# Fitting a nanobody to the helices and acidic loop of bS6

The small ribosomal subunit protein bS6 from Alphaproteobacteria offers a binder a chemically mixed surface. Leucines on its helices lie among charged side chains, next to an acidic loop. Covering the leucines is favorable, but stripping water from the nearby carboxylates is costly unless they receive new partners. A nanobody has to manage both at once.

Target sequence: MALYEHIFIVRPDVSPAQMESLLEETKALIEEKGGKTGKIEYWGLRNLSYRINKSRKGHYGLIDIDAEADVINELERLQRLSEDVIRHMTLRVEAHTEEPSAILTKKDDRRGRRERN

Starting nanobody: QVQLVESGGGLVQAGDSLRLSCAASGRTDSLLTAGWFRQALGKEREFVAVISLNVGRTYYTDSVKGRFTISRDNAKNTVYLQMNSLKPEDTAVYYCARSRSLLLERNAKEGEYDYWGQGTQVTVSS

Predicted complex (target, then binder):
């Protein structure tokens, strides 16, 4: 078992509701294969990085994963087969944080201000 | 290069059960979801049920929930629809479909499916 941070990007022509459904399906996939999920975040529709395709957008999702490496390998294999996922990246990490990612905190100014002070 | 063949349709009375099968052949390793749709005479084709082939999660249209069960046997490349407590309103041509998408929705649209069978008739009389 190891801790991972998994980010994947979905084709822009799905709706936000469809992206939420894909996050739930991805959670179910990880758990069916024997992994555990932690934080699951939808980061919204965003421009892709310069090195991918600077004129394209994608829906970004984050899933914290506690699993054996074979669960990660199988997840990534299925995402490569899927017509929905245009990129994925998995990083091994030392710990998962409980706080929402900074990208979400900046977008919720009312909540962020209250929590900082 | 994917072929889907439905079977198991027929004429039954209200309250009866039927089990439909959909065998897939060809290059099927990229097919991630399977669905059943139906089309009654004079109506548009409508979503019935969907299953994730790798995980087994399912969703159903409200009118069949509790009566119909979608399942899969990945070793046989076959998806099933068990239809219990059939009603005259269930009379339709039933189509199976497969998609390269991981997306599961309760009201999945037919345009999101890549491959379709030819259909099997189910007729439920009173």
């Amino acid at each position: 078992m190891a801790l991972y941070e998994h980010i994947f990007i979905v084709r822009p022509d799905v709706s936000p509701a469809q992206m939420e459904s894909l996050l739930e399906e991805t959670k179910a996939l990880i758990e069916e294969k024997g992994g555990k999920t932690g934080k699951i975040e939808y980061w919204g529709l965003r421009n892709l990085s310069y090195r991918i395709n600077k004129s394209r957008k994608g829906h970004y999702g984050l899933i914290d994963i506690d699993a054996e490496a074979d669960v990660i390998n199988e997840l990534e294999r299925l995402q490569r087969l899927s017509e929905d996922v245009i990129r994925h990246m998995t990083l091994r990490v030392e710990a998962h944080t409980e706080e929402p990612s900074a990208i979400l905190t900046k977008k919720d100014d009312r909540r962020g201000r209250r929590e900082r002070n | 290069q994917v072929q889907l063949v439905e079977s198991g349709g027929g004429l039954v009375q209200a309250g009866d059960s039927l089990r439909l099968s959909c065998a897939a052949s060809g290059r099927t390793d990229s097919l991630l979801t399977a669905g059943w749709f139906r089309q009654a005479l004079g109506k548009e084709r409508e979503f019935v049920a969907v299953i994730s082939l790798n995980v087994g999660r399912t969703y159903y249209t409200d009118s069949v929930k509790g009566r119909f069960t979608i399942s899969r046997d990945n070793a046989k490349n076959t998806v099933y629809l068990q239809m219990n407590s059939l009603k005259p309103e269930d009379t339709a041509v039933y189509y199976c479909a497969r998609s390269r998408s991981l997306l599961l929705e309760r009201n999945a649209k037919e345009g999101e499916y890549d491959y379709w069978g030819q259909g099997t008739q189910v007729t439920v009389s009173s």

All structures and binding outcomes here are computed, not measured. Residues are numbered sequentially along each chain, without an antibody numbering scheme. Each variant is made from, and compared with, the best design so far, called the parent sequence. Mutations are always in the binder, whose binding loops are CDR1, CDR2 and CDR3.

## CDR2 and the helical face

With p.Ser52Asn + p.Asn54Ser + p.Asn107Tyr + p.Glu112Lys, the binder is predicted to bind far more avidly. Asn52 keeps the hydrogen bond that serine makes to target Glu25, while the smaller Ser54 only grazes target Leu78, where asparagine packs. Position 107 has no steady partner before or after, and 112 stays at the fringe of target Gln18. Elsewhere, binder Val55 gains contact with target Glu32, and binder Leu104 loses a backbone hydrogen bond to target Ser21. These shifts do not explain so large a gain. All four mutations are carried forward.

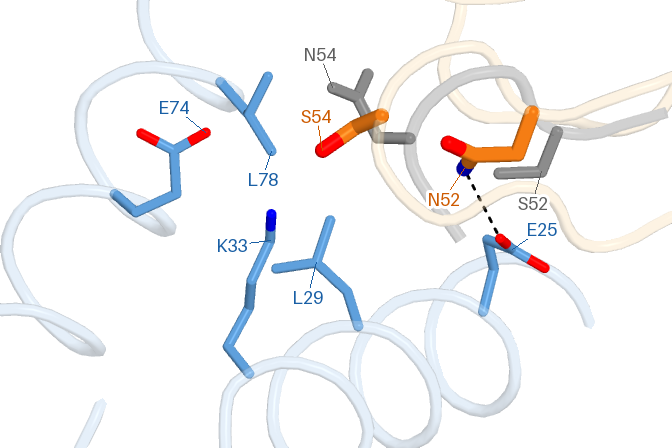
p.Asn54Ser and p.Ser52Asn, with old side chains gray, new ones orange, and target residues including Glu25, Lys33 and Leu78 blue. The close-ups each come from a single predicted structure, whose polar contacts are dashed; the text goes by what most predictions agree on, which may be fewer bonds.

## CDR1 and CDR3 around the acidic loop

The interface after p.Ser30Leu + p.Ser101Lys + p.Leu102Tyr is predicted to be much less stable. In the parent sequence, Ser30 brushes target Leu81, Leu102 rests against target Leu22 and Ser82, and both Ser101 and the Leu102 backbone hydrogen-bond to target Asp84. The variant cannot be placed reliably, perhaps because larger side chains crowd this arrangement.

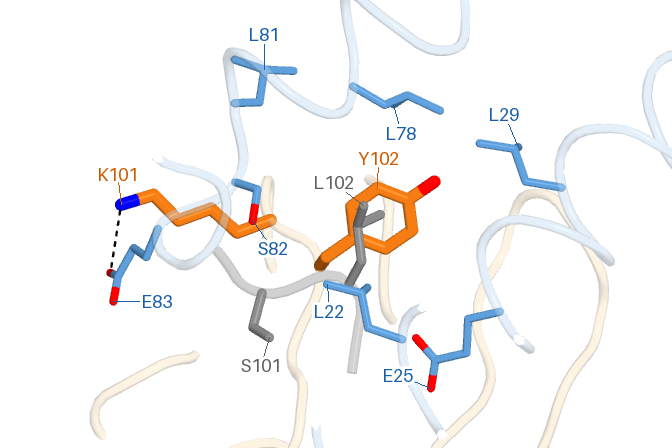
p.Leu102Tyr and p.Ser101Lys, with target residues including Leu22, Ser82 and Glu83.

The p.Leu104Gly substitution sharply reduces predicted affinity. Leucine lies against target Glu25, and with glycine no dependable bound structure emerges. Glycine removes the packing surface and frees the backbone, either of which could unsettle CDR3.

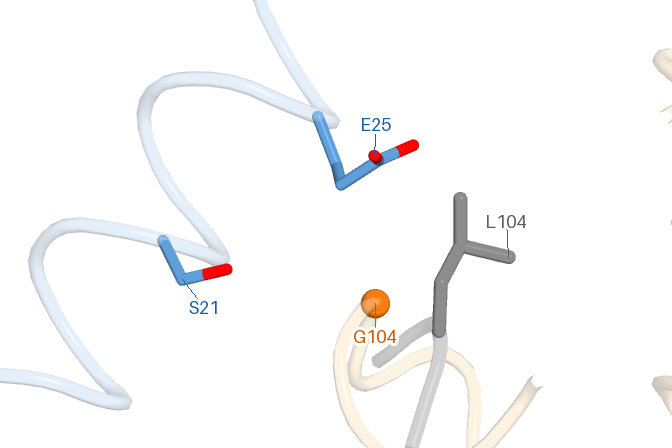
p.Leu104Gly beside target Ser21 and Glu25.

The mutation p.Leu32Tyr is expected to render the binder far less potent than the parent sequence. Leu32 sits against target Ser82, whereas the tyrosine variant finds no convincing binding mode. A long, rigid aromatic side chain may not fit the space that leucine fills.

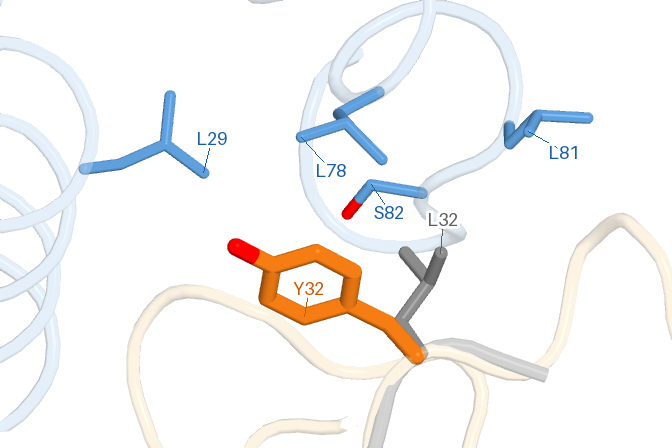
p.Leu32Tyr overlaid on the parent's pose, near target Leu78, Leu81 and Ser82.

## The tip of CDR2

With p.Val55Ile, the modelled binder may well bind more avidly. Valine touches target Leu29 and Glu32; isoleucine keeps both and reaches target Ala28 too. Its extra carbon plausibly covers more of the helix while preserving valine's branching next to the backbone. Although binder Leu102 loses its contact with target Leu22, Ile55 joins the parent sequence.

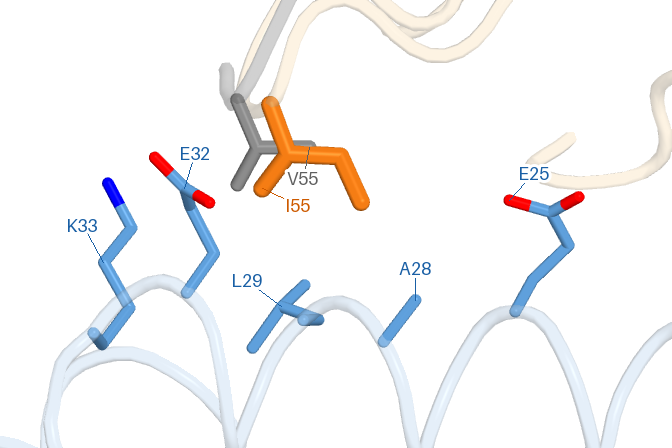
p.Val55Ile, with target residues including Ala28, Leu29 and Glu32.

## CDR3 and the neighboring loops

After p.Ser101Asn + p.Leu104Ser + p.Glu105Thr + p.Tyr107Phe, the computed interface is far less stable. Binder Glu105 and Tyr107 have no steady partners at this stage, but Ser101 engages target Glu83 and Asp84, and Leu104 leans on target Glu25. Changes at 101 and 104 are therefore the likelier reasons that no reliable complex appears.

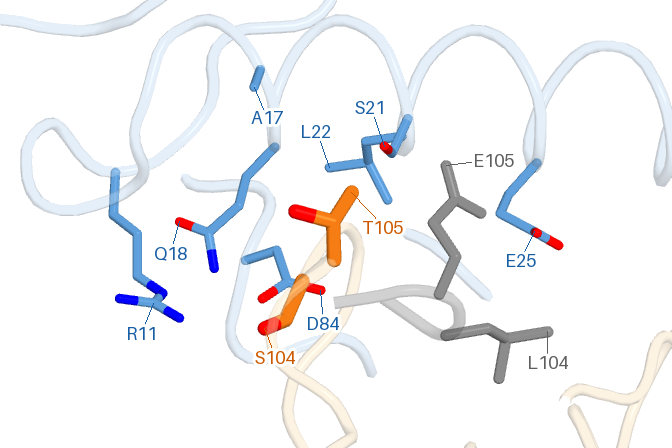
p.Glu105Thr and p.Leu104Ser overlaid on the parent's pose, near target Gln18, Ser21 and Glu25.

The p.Ser101Gly + p.Leu102Phe + p.Asp114Gly combination greatly reduces predicted affinity. Removing Asp114 should ease repulsion from target Glu83, but the variant also deletes the serine hydroxyl facing target Asp84 and enlarges the residue against target Ser82. Any electrostatic relief is too little to preserve a well-defined complex.

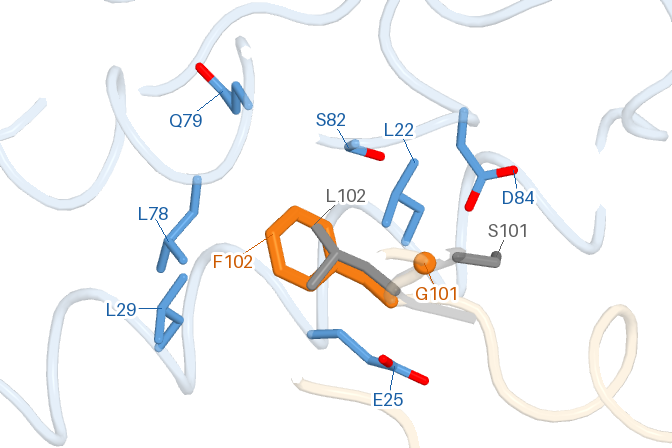
p.Leu102Phe and p.Ser101Gly, with target residues including Leu78, Ser82 and Asp84.

Together, p.Asn52Tyr + p.Leu102Lys + p.Leu104His are predicted to make a far less potent binder. Asn52 only skims target Glu25 in this parent, while the two leucines meet target Ser82 and Glu25. The variant has no trustworthy placement, which suggests that nearby acids do not automatically make lysine or histidine a substitute for nonpolar packing.

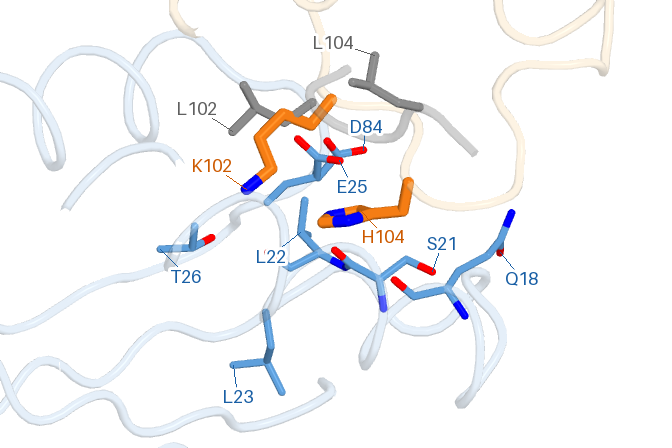
p.Leu102Lys and p.Leu104His overlaid on the parent's pose, near target Leu22, Glu25 and Asp84.

With p.Leu32Tyr + p.Ile55Lys + p.Tyr59Asn, the binder is expected to bind much less avidly. Its position on the target becomes uncertain. Tyr32, already unfavorable alone, replaces a leucine against target Leu81 and Ser82. Lys55 puts a charge where isoleucine covers target Ala28 and Leu29, and Asn59 replaces a ring lightly touching target Glu25. Their separate costs are unknown.

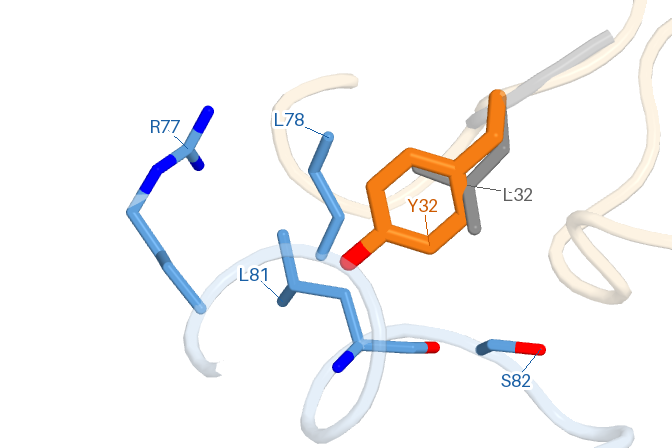
p.Leu32Tyr overlaid on the parent's pose, near target Arg77, Leu78, Leu81 and Ser82.

The interface after p.Ser101Gly alone is predicted to be far less stable. Serine nestles against target Glu83 and hydrogen-bonds to Asp84; with glycine, no clear binding mode remains. The hydroxyl may anchor CDR3 to the acidic loop, though added backbone flexibility could also matter.

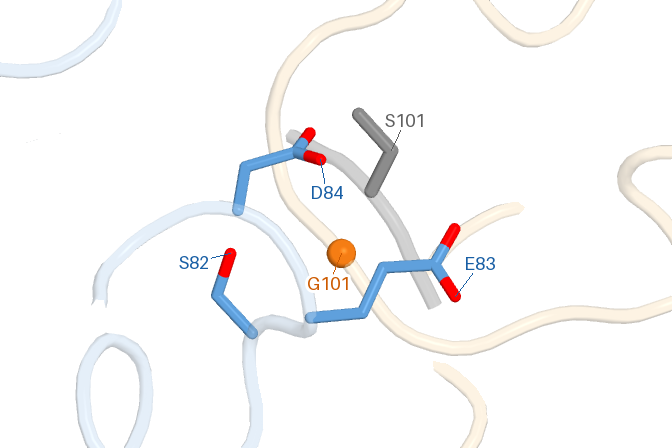
p.Ser101Gly beside target Ser82, Glu83 and Asp84.

## The CDR1 rim and the CDR2 contacts

The p.Asp29Ser + p.Leu31Ser + p.Thr33Ser combination enhances predicted affinity. Position 29 merely brushes target Leu81 before and after, and the other two have no steady target contact. The effect seems indirect, perhaps through how the loops settle: binder Asn52 and Ser54 gain hydrogen bonds to target Glu25 and Lys33, respectively, and binder Leu102 shifts from target Ser82 to Glu25. All three serines enter the parent sequence.

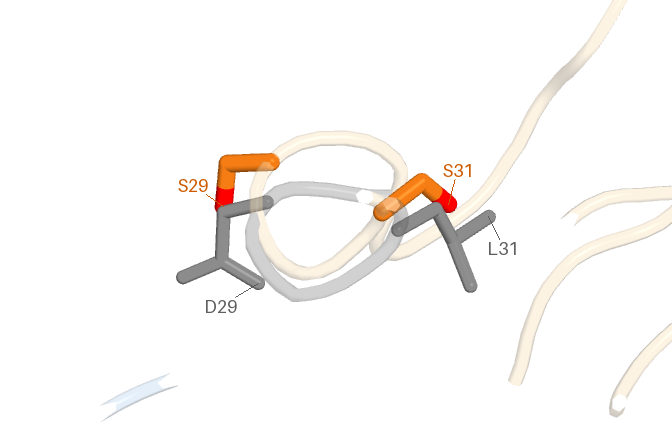
p.Asp29Ser and p.Leu31Ser, with no target residue close enough to draw.

The reversions p.Ser29Asp + p.Asn52Ser + p.Ser54Asn + p.Tyr107Asn may render the modelled binder less potent. Asp29 gains a salt bridge and a backbone hydrogen bond with target Arg77, and Asn54 packs against target Leu29 and Leu78. However, positions 52 and 54 lose their hydrogen bonds, position 107 loses the contact that tyrosine now makes with target Gln18, and binder Arg57 leaves target Ala28. The losses apparently outweigh the gains.

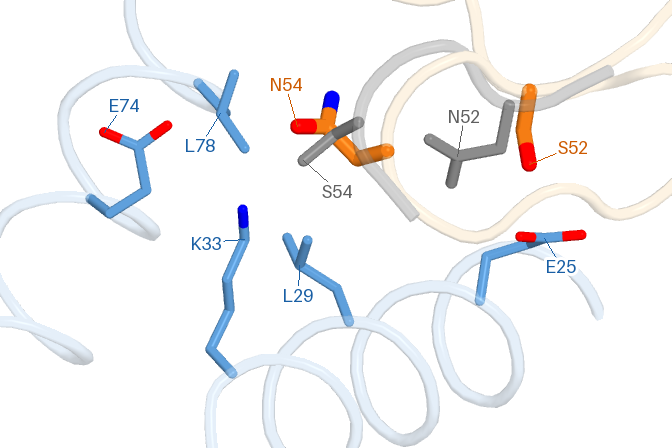
p.Ser54Asn and p.Asn52Ser, with target residues including Glu25, Leu29, Lys33 and Leu78.

With p.Ile55Leu, the binder is predicted to bind far less avidly. Leucine touches the same target residues, Ala28, Leu29 and Glu32, yet the hydrogen bonds from binder Asn52 and Ser54 disappear, and binder Glu105 approaches the like charge of target Glu25. Moving the branch one carbon outward may change how the whole binder sits.

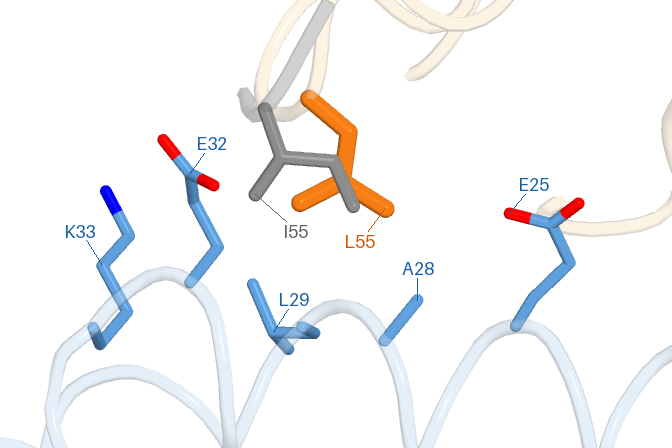
p.Ile55Leu, with target residues including Ala28, Leu29 and Glu32.

## Polar partners across the site

After p.Leu32Lys + p.Asn52Lys + p.Leu102Asn, the computed interface is much less stable. Polar side chains replace Leu32, against target Leu81 and Ser82, and Leu102, against target Glu25. Lys52 could in principle pair with that glutamate, as asparagine does through a hydrogen bond, but no credible complex forms. Lost nonpolar packing is one plausible cause.

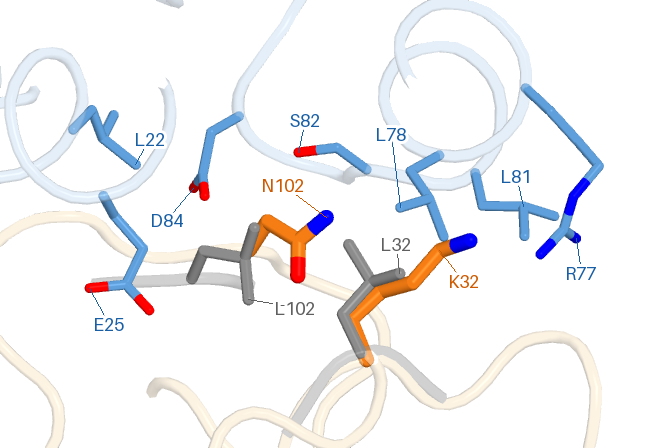
p.Leu102Asn and p.Leu32Lys overlaid on the parent's pose, near target Glu25, Leu81 and Ser82.

The p.Asn52Asp + p.Ser101Thr + p.Leu103Ile + p.Arg106Leu combination strongly reduces predicted affinity. The bound arrangement is unresolved, and there are several suspects. Asp52 brings negative charge toward target Glu25, Thr101 adds a methyl beside target Asp84, and Ile103 reshapes a side chain lying against target Gln18, Leu22 and Asp84. Arg106 only grazes target Gln18, but replacing it removes a positive charge near an acidic surface.

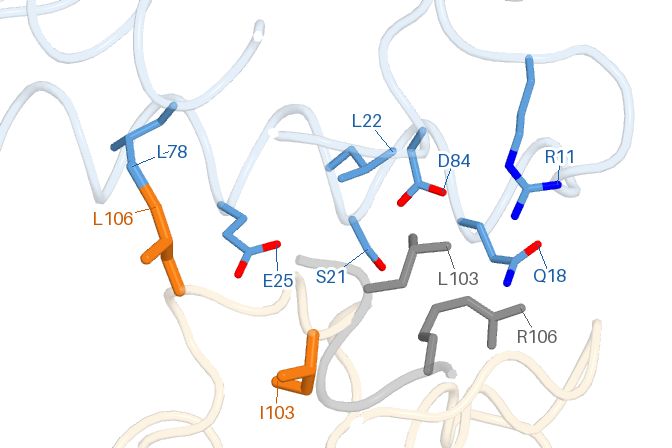
p.Leu103Ile and p.Arg106Leu, with target residues including Gln18, Leu22 and Asp84.

The mutation p.Ser54Met is expected to leave the binder far less potent. Methionine reaches target Leu78 but gives up serine's hydrogen bond to target Lys33. CDR3 contacts shift too, with binder Ser101 losing its packing against target Glu83 and binder Glu105 nearing target Glu25. Extra nonpolar contact appears a poor trade for a small polar residue here.

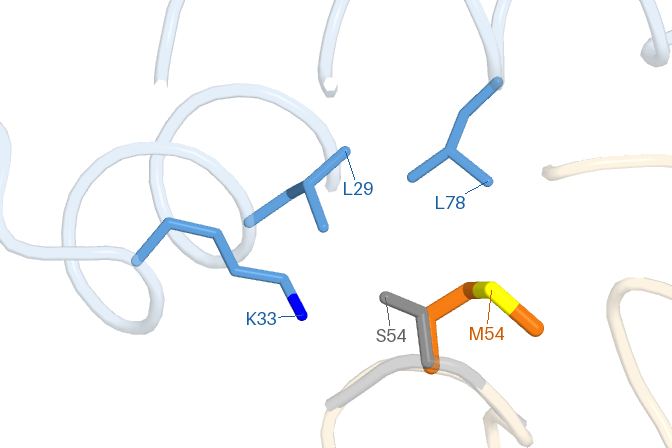
p.Ser54Met beside target Leu29, Lys33 and Leu78.

With p.Asn52Ser + p.Leu102Phe + p.Glu105Gly, predicted binding is much less avid. Phe102 keeps the backbone hydrogen bond to target Asp84 but packs against target Leu78, Gln79 and Ser82 instead of Glu25. Position 105 has no steady partner either way. Binder positions 52 and 54 both lose their hydrogen bonds, and the ring's new contacts apparently do not compensate.

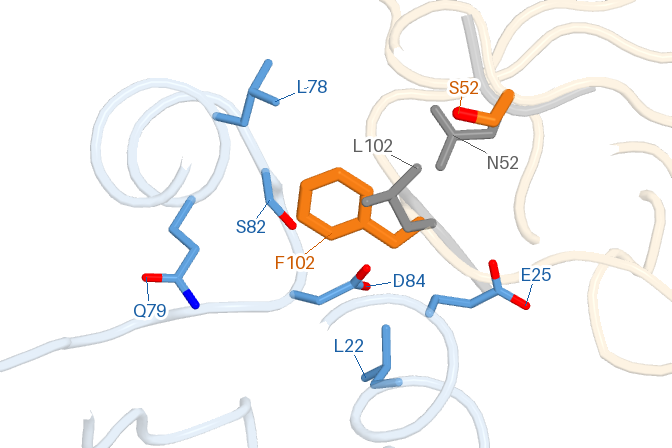
p.Leu102Phe and p.Asn52Ser, with target residues including Glu25, Leu78, Gln79 and Ser82.

The interface after p.Ser101Lys is predicted to be far less stable. Lysine complements the charge of target Glu83 and Asp84, both of which serine contacts, yet the variant has no reliable bound position. The site probably needs a short hydrogen-bond donor, and lysine holds its charge too far from the backbone.

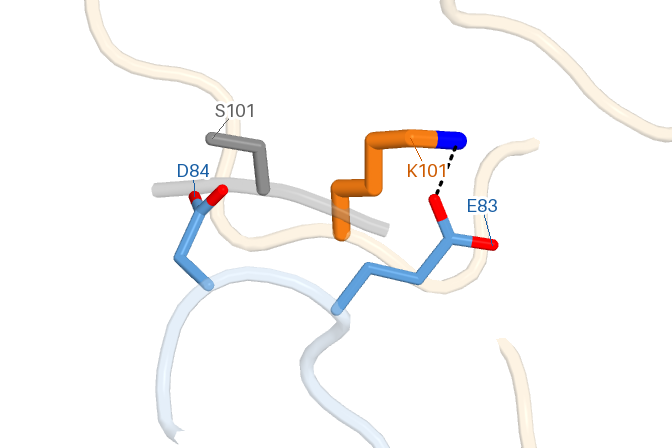
p.Ser101Lys beside target Glu83 and Asp84.

## The whole interface

The best design carries p.Asp29Ser + p.Leu31Ser + p.Thr33Ser + p.Ser52Asn + p.Asn54Ser + p.Val55Ile + p.Asn107Tyr + p.Glu112Lys. Its interface is modelled with confidence, and it is predicted to bind far better than the starting nanobody.

Final sequence: QVQLVESGGGLVQAGDSLRLSCAASGRTSSSLSAGWFRQALGKEREFVAVINLSIGRTYYTDSVKGRFTISRDNAKNTVYLQMNSLKPEDTAVYYCARSRSLLLERYAKEGKYDYWGQGTQVTVSS

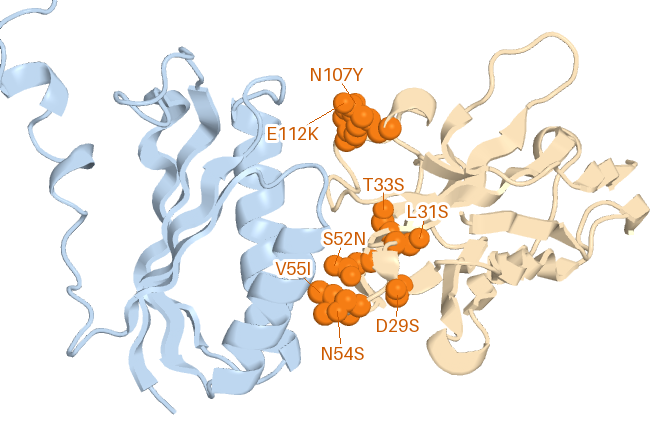
The final complex, with the target pale blue, the binder pale orange, and side chains that differ from the start as orange spheres.

The predictions favor precisely placed polar partners for this target's charges. Binder Arg100 pairs with target Glu83 through both backbone and side chain, while binder Ser101 and the Leu102 backbone hold target Asp84. Binder Asn52, Arg57 and Tyr59 surround target Glu25, and a small serine at 54 meets target Lys33.

Around these bonds, they favor nonpolar side chains of particular shapes: isoleucine at binder position 55, ahead of valine or leucine, and leucines at 32 and 104. Leucines at 102 and 103, tyrosine at 107 and the new CDR1 serines also belong to the favored design, although they are tested only in combinations.

The changes to avoid, on these predictions, are glycine at 101 or 104, lysine at 101, tyrosine at 32 and methionine at 54. More generally, be wary of adding packing or a salt bridge when the hydrogen bonds from CDR2 disappear in exchange.